A minibinder against a putative viral single-stranded DNA-binding protein

The target was a putative single-stranded DNA-binding protein from a viral metagenome, possibly one domain of a longer chain.

Target sequence: MNYNLAVLGGNLTRDPELRYTSNGQAVVDMSLAVNRRYSLDGEKKSEVSFFNIVAWGKQAEACANYLAKGSSVLVEGRLQQDTWEKDGQKRSAVKVIANRVEFLGGKKDKDEYYEDKERQQERKEEPVKDEEDESIPF

Starting binder, 64 residues: SKYYQKFSLPQLYFMLEFVEENMANTARQIKEASGEDRRYLEATYAKQERMRLEILEAIRIKQQ

Computed backbone of the complex, before any changes:
Amino acid sequence: MNYNLAVLGGNLTRDPELRYTSNGQAVVDMSLAVNRRYSLDGEKKSEVSFFNIVAWGKQAEACANYLAKGSSVLVEGRLQQDTWEKDGQKRSAVKVIANRVEFLGGKKDKDEYYEDKERQQERKEEPVKDEEDESIPF
Amino acid sequence: SKYYQKFSLPQLYFMLEFVEENMANTARQIKEASGEDRRYLEATYAKQERMRLEILEAIRIKQQ
């Protein structure tokens, strides 16, 4: 057993790309911008890195439903290196396989919040607390 | 939740800083918002604060 843990906080660069495998399993692809702030000789500097994030199953569907370009998330997962050959040359890419994605807010999360409020108002006699959907369904 | 207890202290402090930065941004937006937008932002802030408290609890446990 080896140790492989990645924790990344940042903002999505585009809407999640949800798709389904041939056996019906959901998978989502996301691109996460992560800023690094530091000081060099008294000057504040910033660098941005972009990470490919993959999530599976119910979590993948939740990401597609609640996240959009600009959404703030905290991702915990593992690094996976893919390798292949194209035109006789070795190629590789690294992605993060998400174990858990925490949604910290954004435009699509707000839109879903309003839709949930409307659904609760349209339901018949169910006495539901205002805080039942206070967070994303994770 | 015990989820955060699996992380090291440096990882927990990184998570805490990220969450607190998000809380500061949300608080700024609340000052400029009204009506339903303000209610949404306040709910978002409350969620962020619960995350912060869970992270702080994990830090407290590891320093025992």

The site ran across the target's β-strands, where Val7, Gly9, Gly10, Leu74 and Leu104 formed a nonpolar surface bordered by Arg37, Glu76, Arg100 and Glu102. It continued along a loop to a helix bearing Tyr113 and Tyr114. All structures and binding changes here were computed, not measured. Each design was made from the best so far, the incumbent, and compared with it.

Design 1. With Tyr40→His, predicted binding suffered. In the binder's third helix, Tyr40 had hydrogen-bonded to the target's Asp109 and the backbone of Gly106 and Lys110, while lying against Tyr113 and Tyr114. The shorter histidine held no steady contact, and the binder shifted. New packing by binder Val19 and Met51 on the target's strands apparently did not compensate.

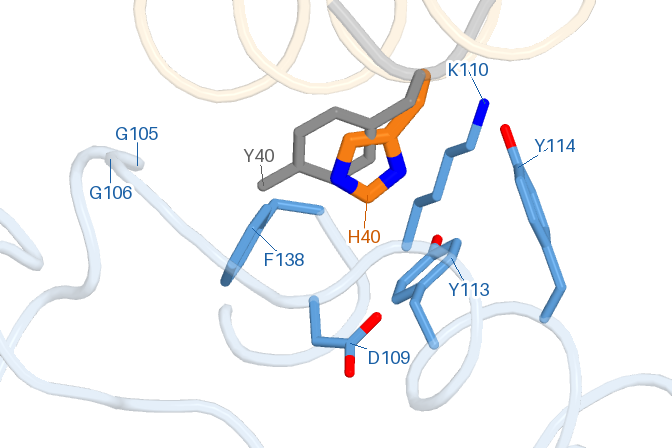
Tyr40→His near target Gly106, Asp109, Lys110, Tyr113 and Tyr114, with the old side chain gray, the new one orange and target residues blue. The close-ups each come from a single predicted structure, whose polar contacts are dashed; the text counts only contacts that most of the models share.

Design 2. With Met51→Arg, affinity was expected to decrease sharply. Met51, farther along the third helix, had rested on the target's Glu102 and Leu104. The arginine variant could not be placed reliably on the target. Although a salt bridge to Glu102 might seem attractive, a charge beside Leu104 was probably a poor exchange for flexible, nonpolar methionine.

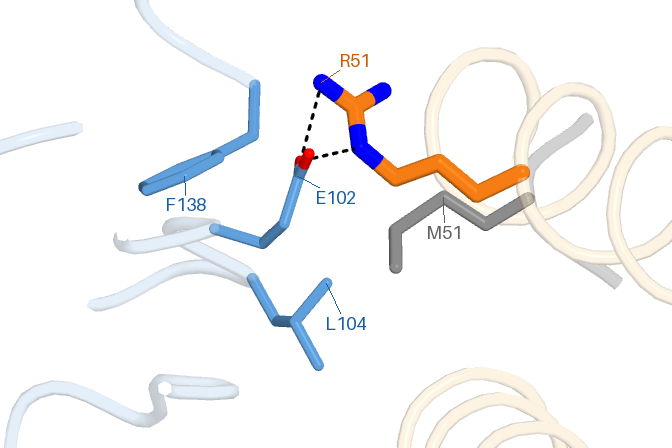
Met51→Arg beside target Glu102, Leu104 and Phe138.

Design 3. Phe18→Val/Thr44→Val left modelled affinity far below the incumbent's. From the binder's second helix, Phe18 had covered the target's Gly9, Gly10, Val73, Leu74 and Leu104, whereas Thr44 in the third helix only grazed Leu104 and Gly105. No dependable binding arrangement emerged. Glycines leave room for a broad ring that valine cannot fill, making position 18 the likelier cause, though the substitutions were not separated.

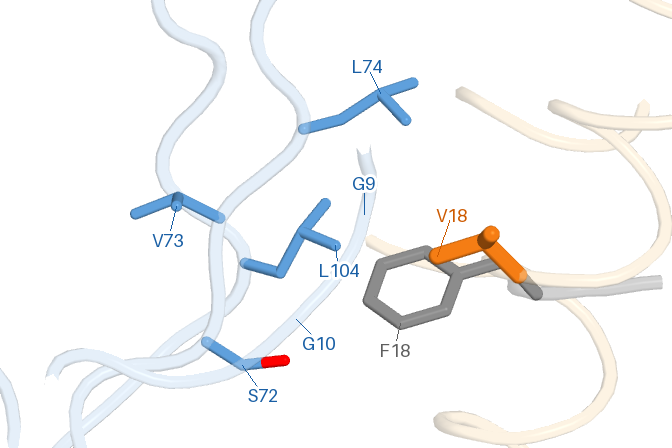
Phe18→Val over target Gly9, Gly10, Val73, Leu74 and Leu104.

Design 4. For Lys6→Glu, the computed outcome was negative for binding. Lys6, in the binder's first helix, had leaned on the target's Glu76 and formed a salt bridge with it. Glutamate kept no lasting contact, as might be expected when an attractive pair becomes two like charges.

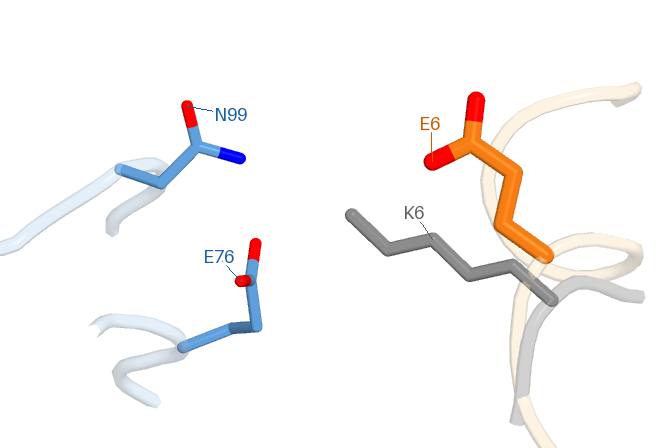
Lys6→Glu near target Glu76 and Asn99.

Design 5. The call for Lys47→Trp was that predicted binding went down. Lys47, in the third helix, had hydrogen-bonded to the backbone of the target's Phe103. Tryptophan kept that bond and added packing on Phe138, and binder Tyr4 gained a hydrogen bond to target Glu102. These contacts did not explain the decline, although the binder also moved, perhaps to accommodate the bulky ring.

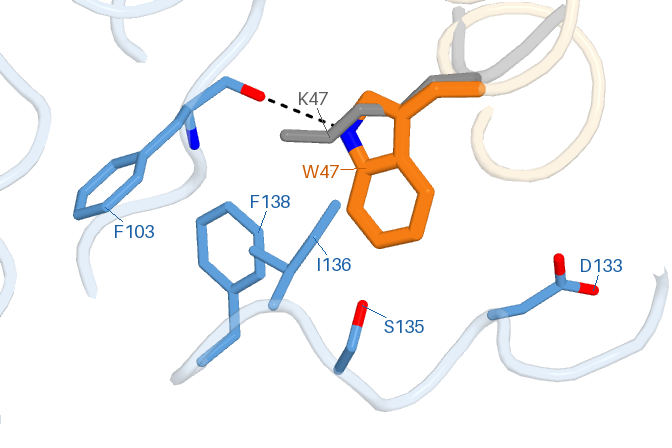
Lys47→Trp near target Phe103, Ser135 and Phe138.

Design 6. In this binder, Phe18→Ile/Arg50→Glu greatly reduced predicted binding. Arg50, in the third helix, had no regular partner on the target, while Phe18 had filled the patch around target Gly9 and Gly10. The variant found no convincing placement. Branched isoleucine probably could not mimic a flat ring, but the charge reversal may also have contributed.

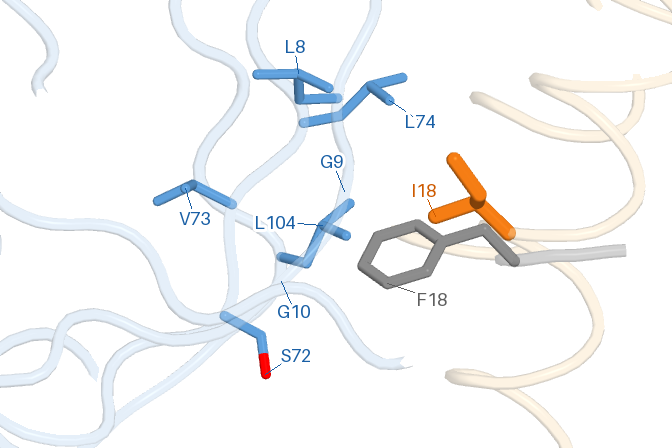
Phe18→Ile over target Gly9, Gly10, Leu74 and Leu104.

Design 7. With Gln11→Ile, predicted binding improved, and this design became the incumbent. Early in the second helix, Gln11 had only brushed the target's Leu5. Isoleucine packed against target Val7, which binder Phe7 no longer touched, and binder Tyr4 gained a hydrogen bond to target Glu102. A nonpolar side chain plausibly suited this hydrophobic strand surface better than an amide.

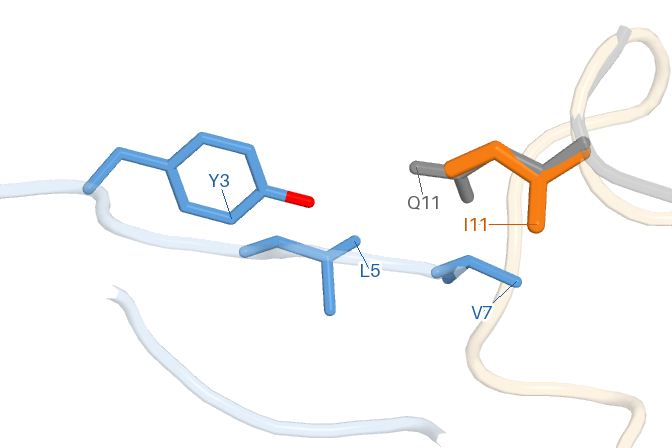
Gln11→Ile beside target Tyr3, Leu5 and Val7.

Design 8. With Phe7→Asp/Glu21→Asp, affinity was expected to fall steeply. Phe7, in the loop after the binder's first helix, had lain on the target's Leu5 and Glu76. Aspartate instead paired with target Arg100, and binder Tyr3 and Lys6 lost their bonds to Glu76. In the second helix, shortening Glu21 removed a marginal contact with target Arg37. Fresh contacts from binder Tyr3, Ile11 and Glu36 did not rescue the pair, whose main cost may have been the disruption around Glu76.

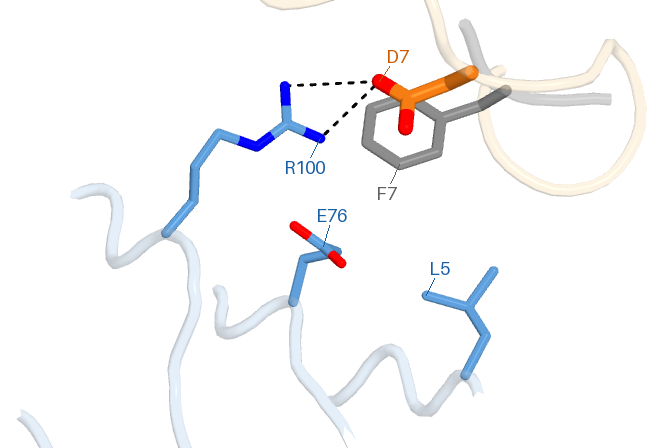
Phe7→Asp among target Leu5, Glu76 and Arg100.

Design 9. Tyr40→His, now alongside Ile11, left modelled affinity about level with the incumbent's and was not kept. Tyrosine's hydrogen bonds and packing gave way to glancing contacts with the target's Asp109, Asp111 and Glu112. Binder Glu36 and Asp37 also lost their hydrogen bonds to target Tyr114. The contacts did not explain why this was tolerated, but comparison with design 1 suggested that the need for Tyr40 depended on the rest of the binder.

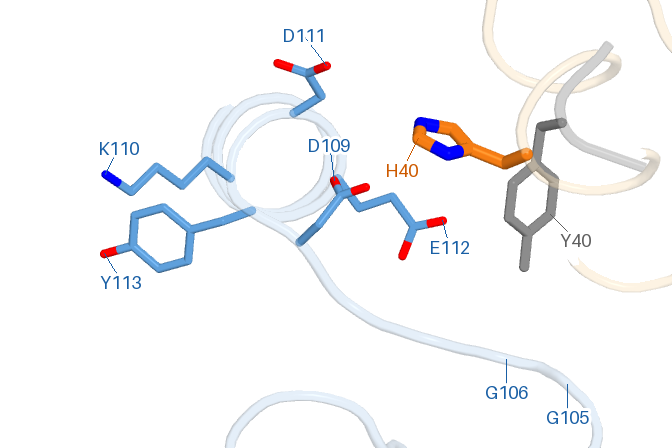
Tyr40→His near target Asp109, Asp111, Glu112 and Tyr113.

Design 10. For Tyr3→Gln/Lys47→Arg, the computed outcome was strongly negative. Tyr3, in the first helix, had hydrogen-bonded to the target's Glu76 and packed on Arg100. Glutamine engaged Arg100 but let go of Glu76. Arg47 formed a salt bridge to target Asp109 where lysine had lacked a steady partner in this incumbent, and binder Glu36 lost its backbone bond to target Tyr114. The new polar contacts apparently did not offset the losses, though neither substitution could be blamed alone.

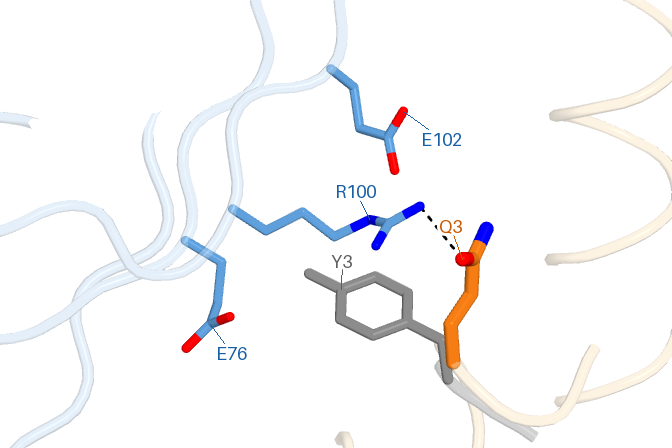
Tyr3→Gln near target Glu76, Arg100 and Glu102.

Design 11. The call for Glu21→Gln was that predicted binding stayed roughly flat, so the incumbent stood. Glu21 had only skimmed the target's Arg37, and neutral glutamine made no persistent contact. Binder Phe7 also slipped off target Leu5. The charge at position 21 thus seemed dispensable, pointing toward Phe7→Asp as the costlier half of design 8, although Asp21 was never tested alone.

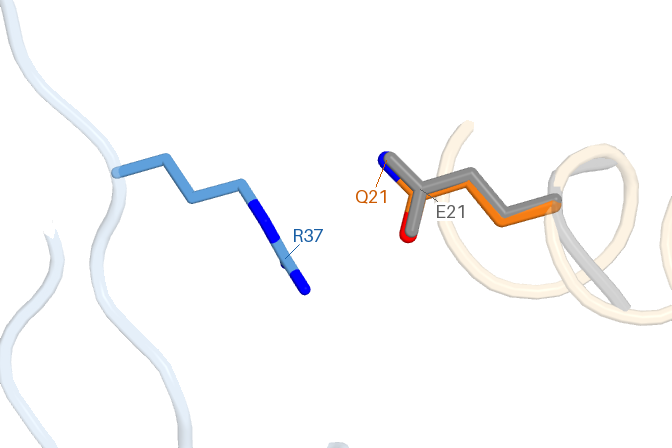
Glu21→Gln opposite target Arg37.

Design 12. In this binder, Lys47→Tyr/Gln48→Tyr cut predicted binding heavily. Gln48, in the third helix, had hydrogen-bonded to the backbone of the target's Leu104, while Lys47 was largely unengaged. The variant's position on the target was too uncertain to read contacts from. Adjacent rings may have crowded the strand or removed a useful backbone bond.

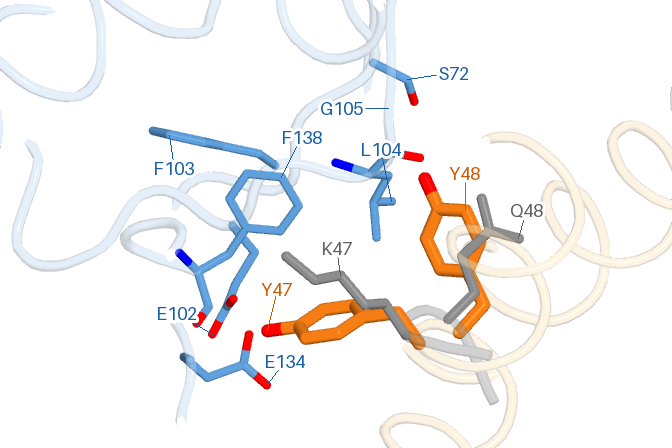
Lys47→Tyr/Gln48→Tyr, laid onto the earlier design's pose, near target Phe103, Leu104 and Gly105.

Design 13. With Glu36→Leu/Asp37→Trp, predicted binding improved, and both substitutions joined Ile11 in the new incumbent. At the start of the third helix, both acids had hydrogen-bonded to the target's Tyr114, and Asp37 had formed a salt bridge with Lys110. Leu36 now packed on target Tyr113, while Trp37 spread over Asp109, Lys110 and Tyr113 and retained a backbone bond to Tyr114. Binder Tyr40 gave up its contacts with Asp109 and its bond to Lys110. Burying more nonpolar surface probably outweighed the lost polar interactions, though the credit belonged to the pair.

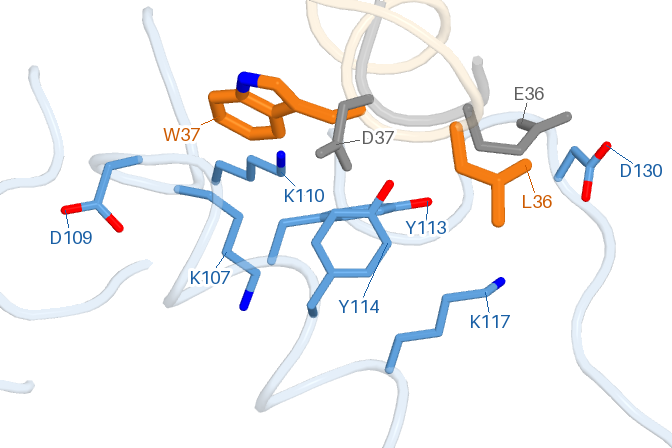
Glu36→Leu/Asp37→Trp near target Asp109, Lys110, Tyr113 and Tyr114, with the old binder laid onto the new pose.

Design 14. With Tyr3→Gln/Phe7→Lys, affinity was expected to drop substantially. Gln3 again bonded to the target's Arg100 in place of Glu76. Lys7 replaced phenylalanine's packing on Glu76 with a salt bridge, but binder Lys6 lost its own. Target Val7 gained contact with binder Ile11 and lost it with Met15. The pair seemed to have surrendered aromatic packing merely to move a salt bridge.

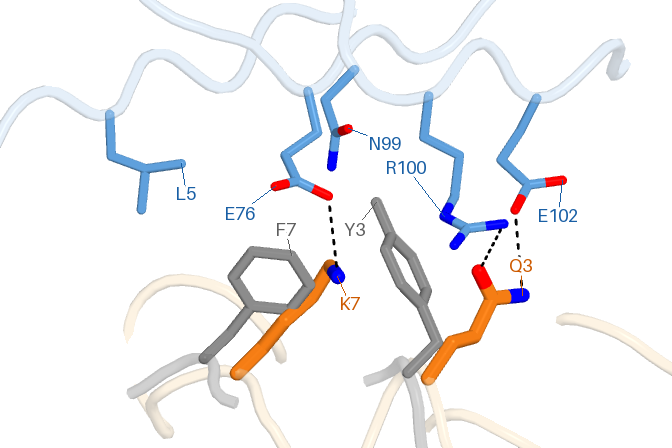
Tyr3→Gln/Phe7→Lys near target Leu5, Glu76 and Arg100.

Design 15. Phe18→Ser/Thr44→Gly left modelled affinity far below the incumbent's. Phe18 had still covered the target's glycine patch, and Thr44 had lightly touched Leu104, Gly105 and Phe138. No credible complex was obtained. Small, polar serine would leave that patch uncovered, and glycine could loosen the binder's third helix, so either might have contributed.

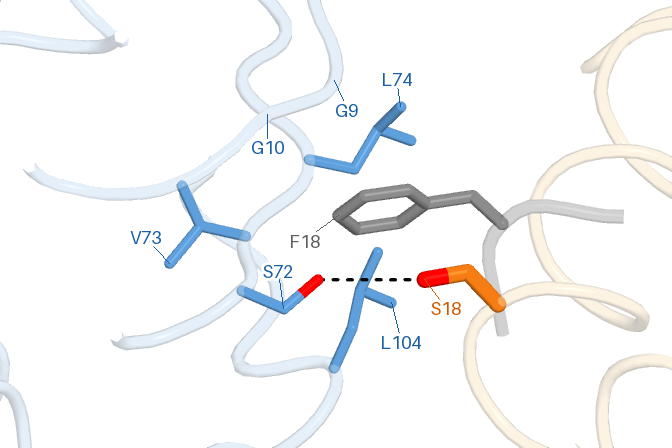
Phe18→Ser over target Gly9, Gly10, Val73 and Leu104.

Design 16. For Thr44→Ile/Met51→Phe, the computed outcome was negative for binding. Ile44 turned a light touch into packing on the target's Gly105, and Phe51 reached Leu74 while keeping methionine's contacts with Glu102 and Leu104. However, binder Tyr40 lost its hydrogen bond to the backbone of target Gly106. The added bulk may have kept the third helix from seating well, but which substitution mattered remained unresolved.

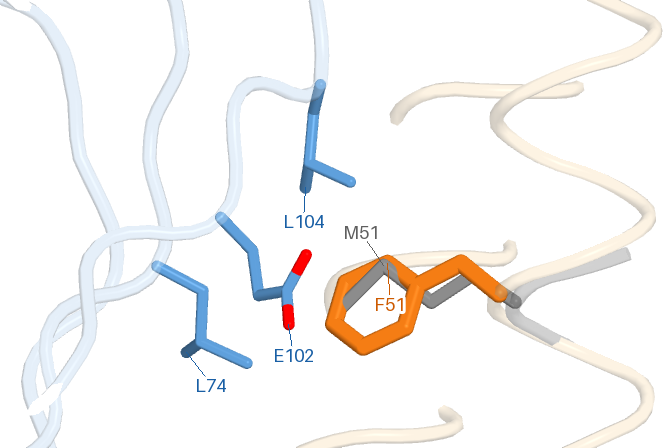
Met51→Phe against target Leu74, Glu102 and Leu104.

Design 17. The call for Phe18→Tyr was that predicted binding went far down. Tyrosine still lay on the target's Gly9 and Leu104 but no longer met Gly10, Val73 or Leu74, and binder Lys47 lost its packing on target Phe138. A single added hydroxyl was enough, suggesting a snug, nonpolar site with little room for a polar tip.

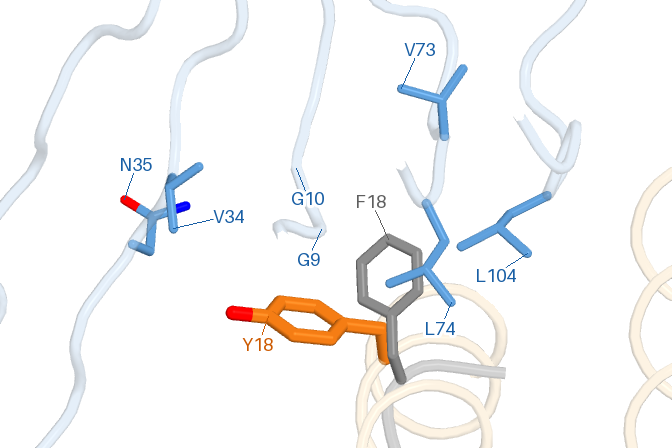
Phe18→Tyr near target Gly9, Gly10, Leu74 and Leu104.

The best overall was design 13, carrying Gln11→Ile/Glu36→Leu/Asp37→Trp. Its predicted binding was far better than the starting binder's, and its interface was modelled with confidence.

Final binder: SKYYQKFSLPILYFMLEFVEENMANTARQIKEASGLWRRYLEATYAKQERMRLEILEAIRIKQQ

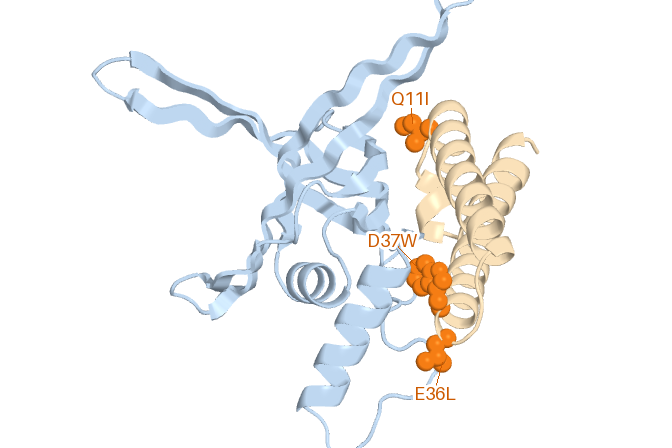
The final complex, with the target pale blue, the binder pale orange and side chains that differ from the start as orange spheres.

On the target's strands, the predictions favored phenylalanine at binder position 18, over the target's Gly9 and Gly10, and methionine at 51, against Leu104. Every design replacing either fared worse, with Tyr18 and Arg51 each very costly alone. Binder Met15, Val19 and Asn22 contacted the same face but were never varied. Isoleucine was preferred to glutamine at 11, although its contact with target Val7 did not persist in the final model.

Around the target's Glu76, the predictions favored a positive side chain at binder position 6 and, on the evidence of paired substitutions only, aromatic rings at 3 and 7. At the target's helix, they favored Leu36 and Trp37 together, packed on Tyr113. Tyr40 was the safer choice at its position, though histidine was tolerated in one background, and Glu21 could lose its charge at little predicted cost.

The changes to avoid were an acid at binder position 6, trading the aromatic rings for polar or charged side chains, and extra bulk along positions 44, 47, 48 and 51, where Gln48 bonded to the target's backbone. New salt bridges or additional contacts did not by themselves bring better predicted binding.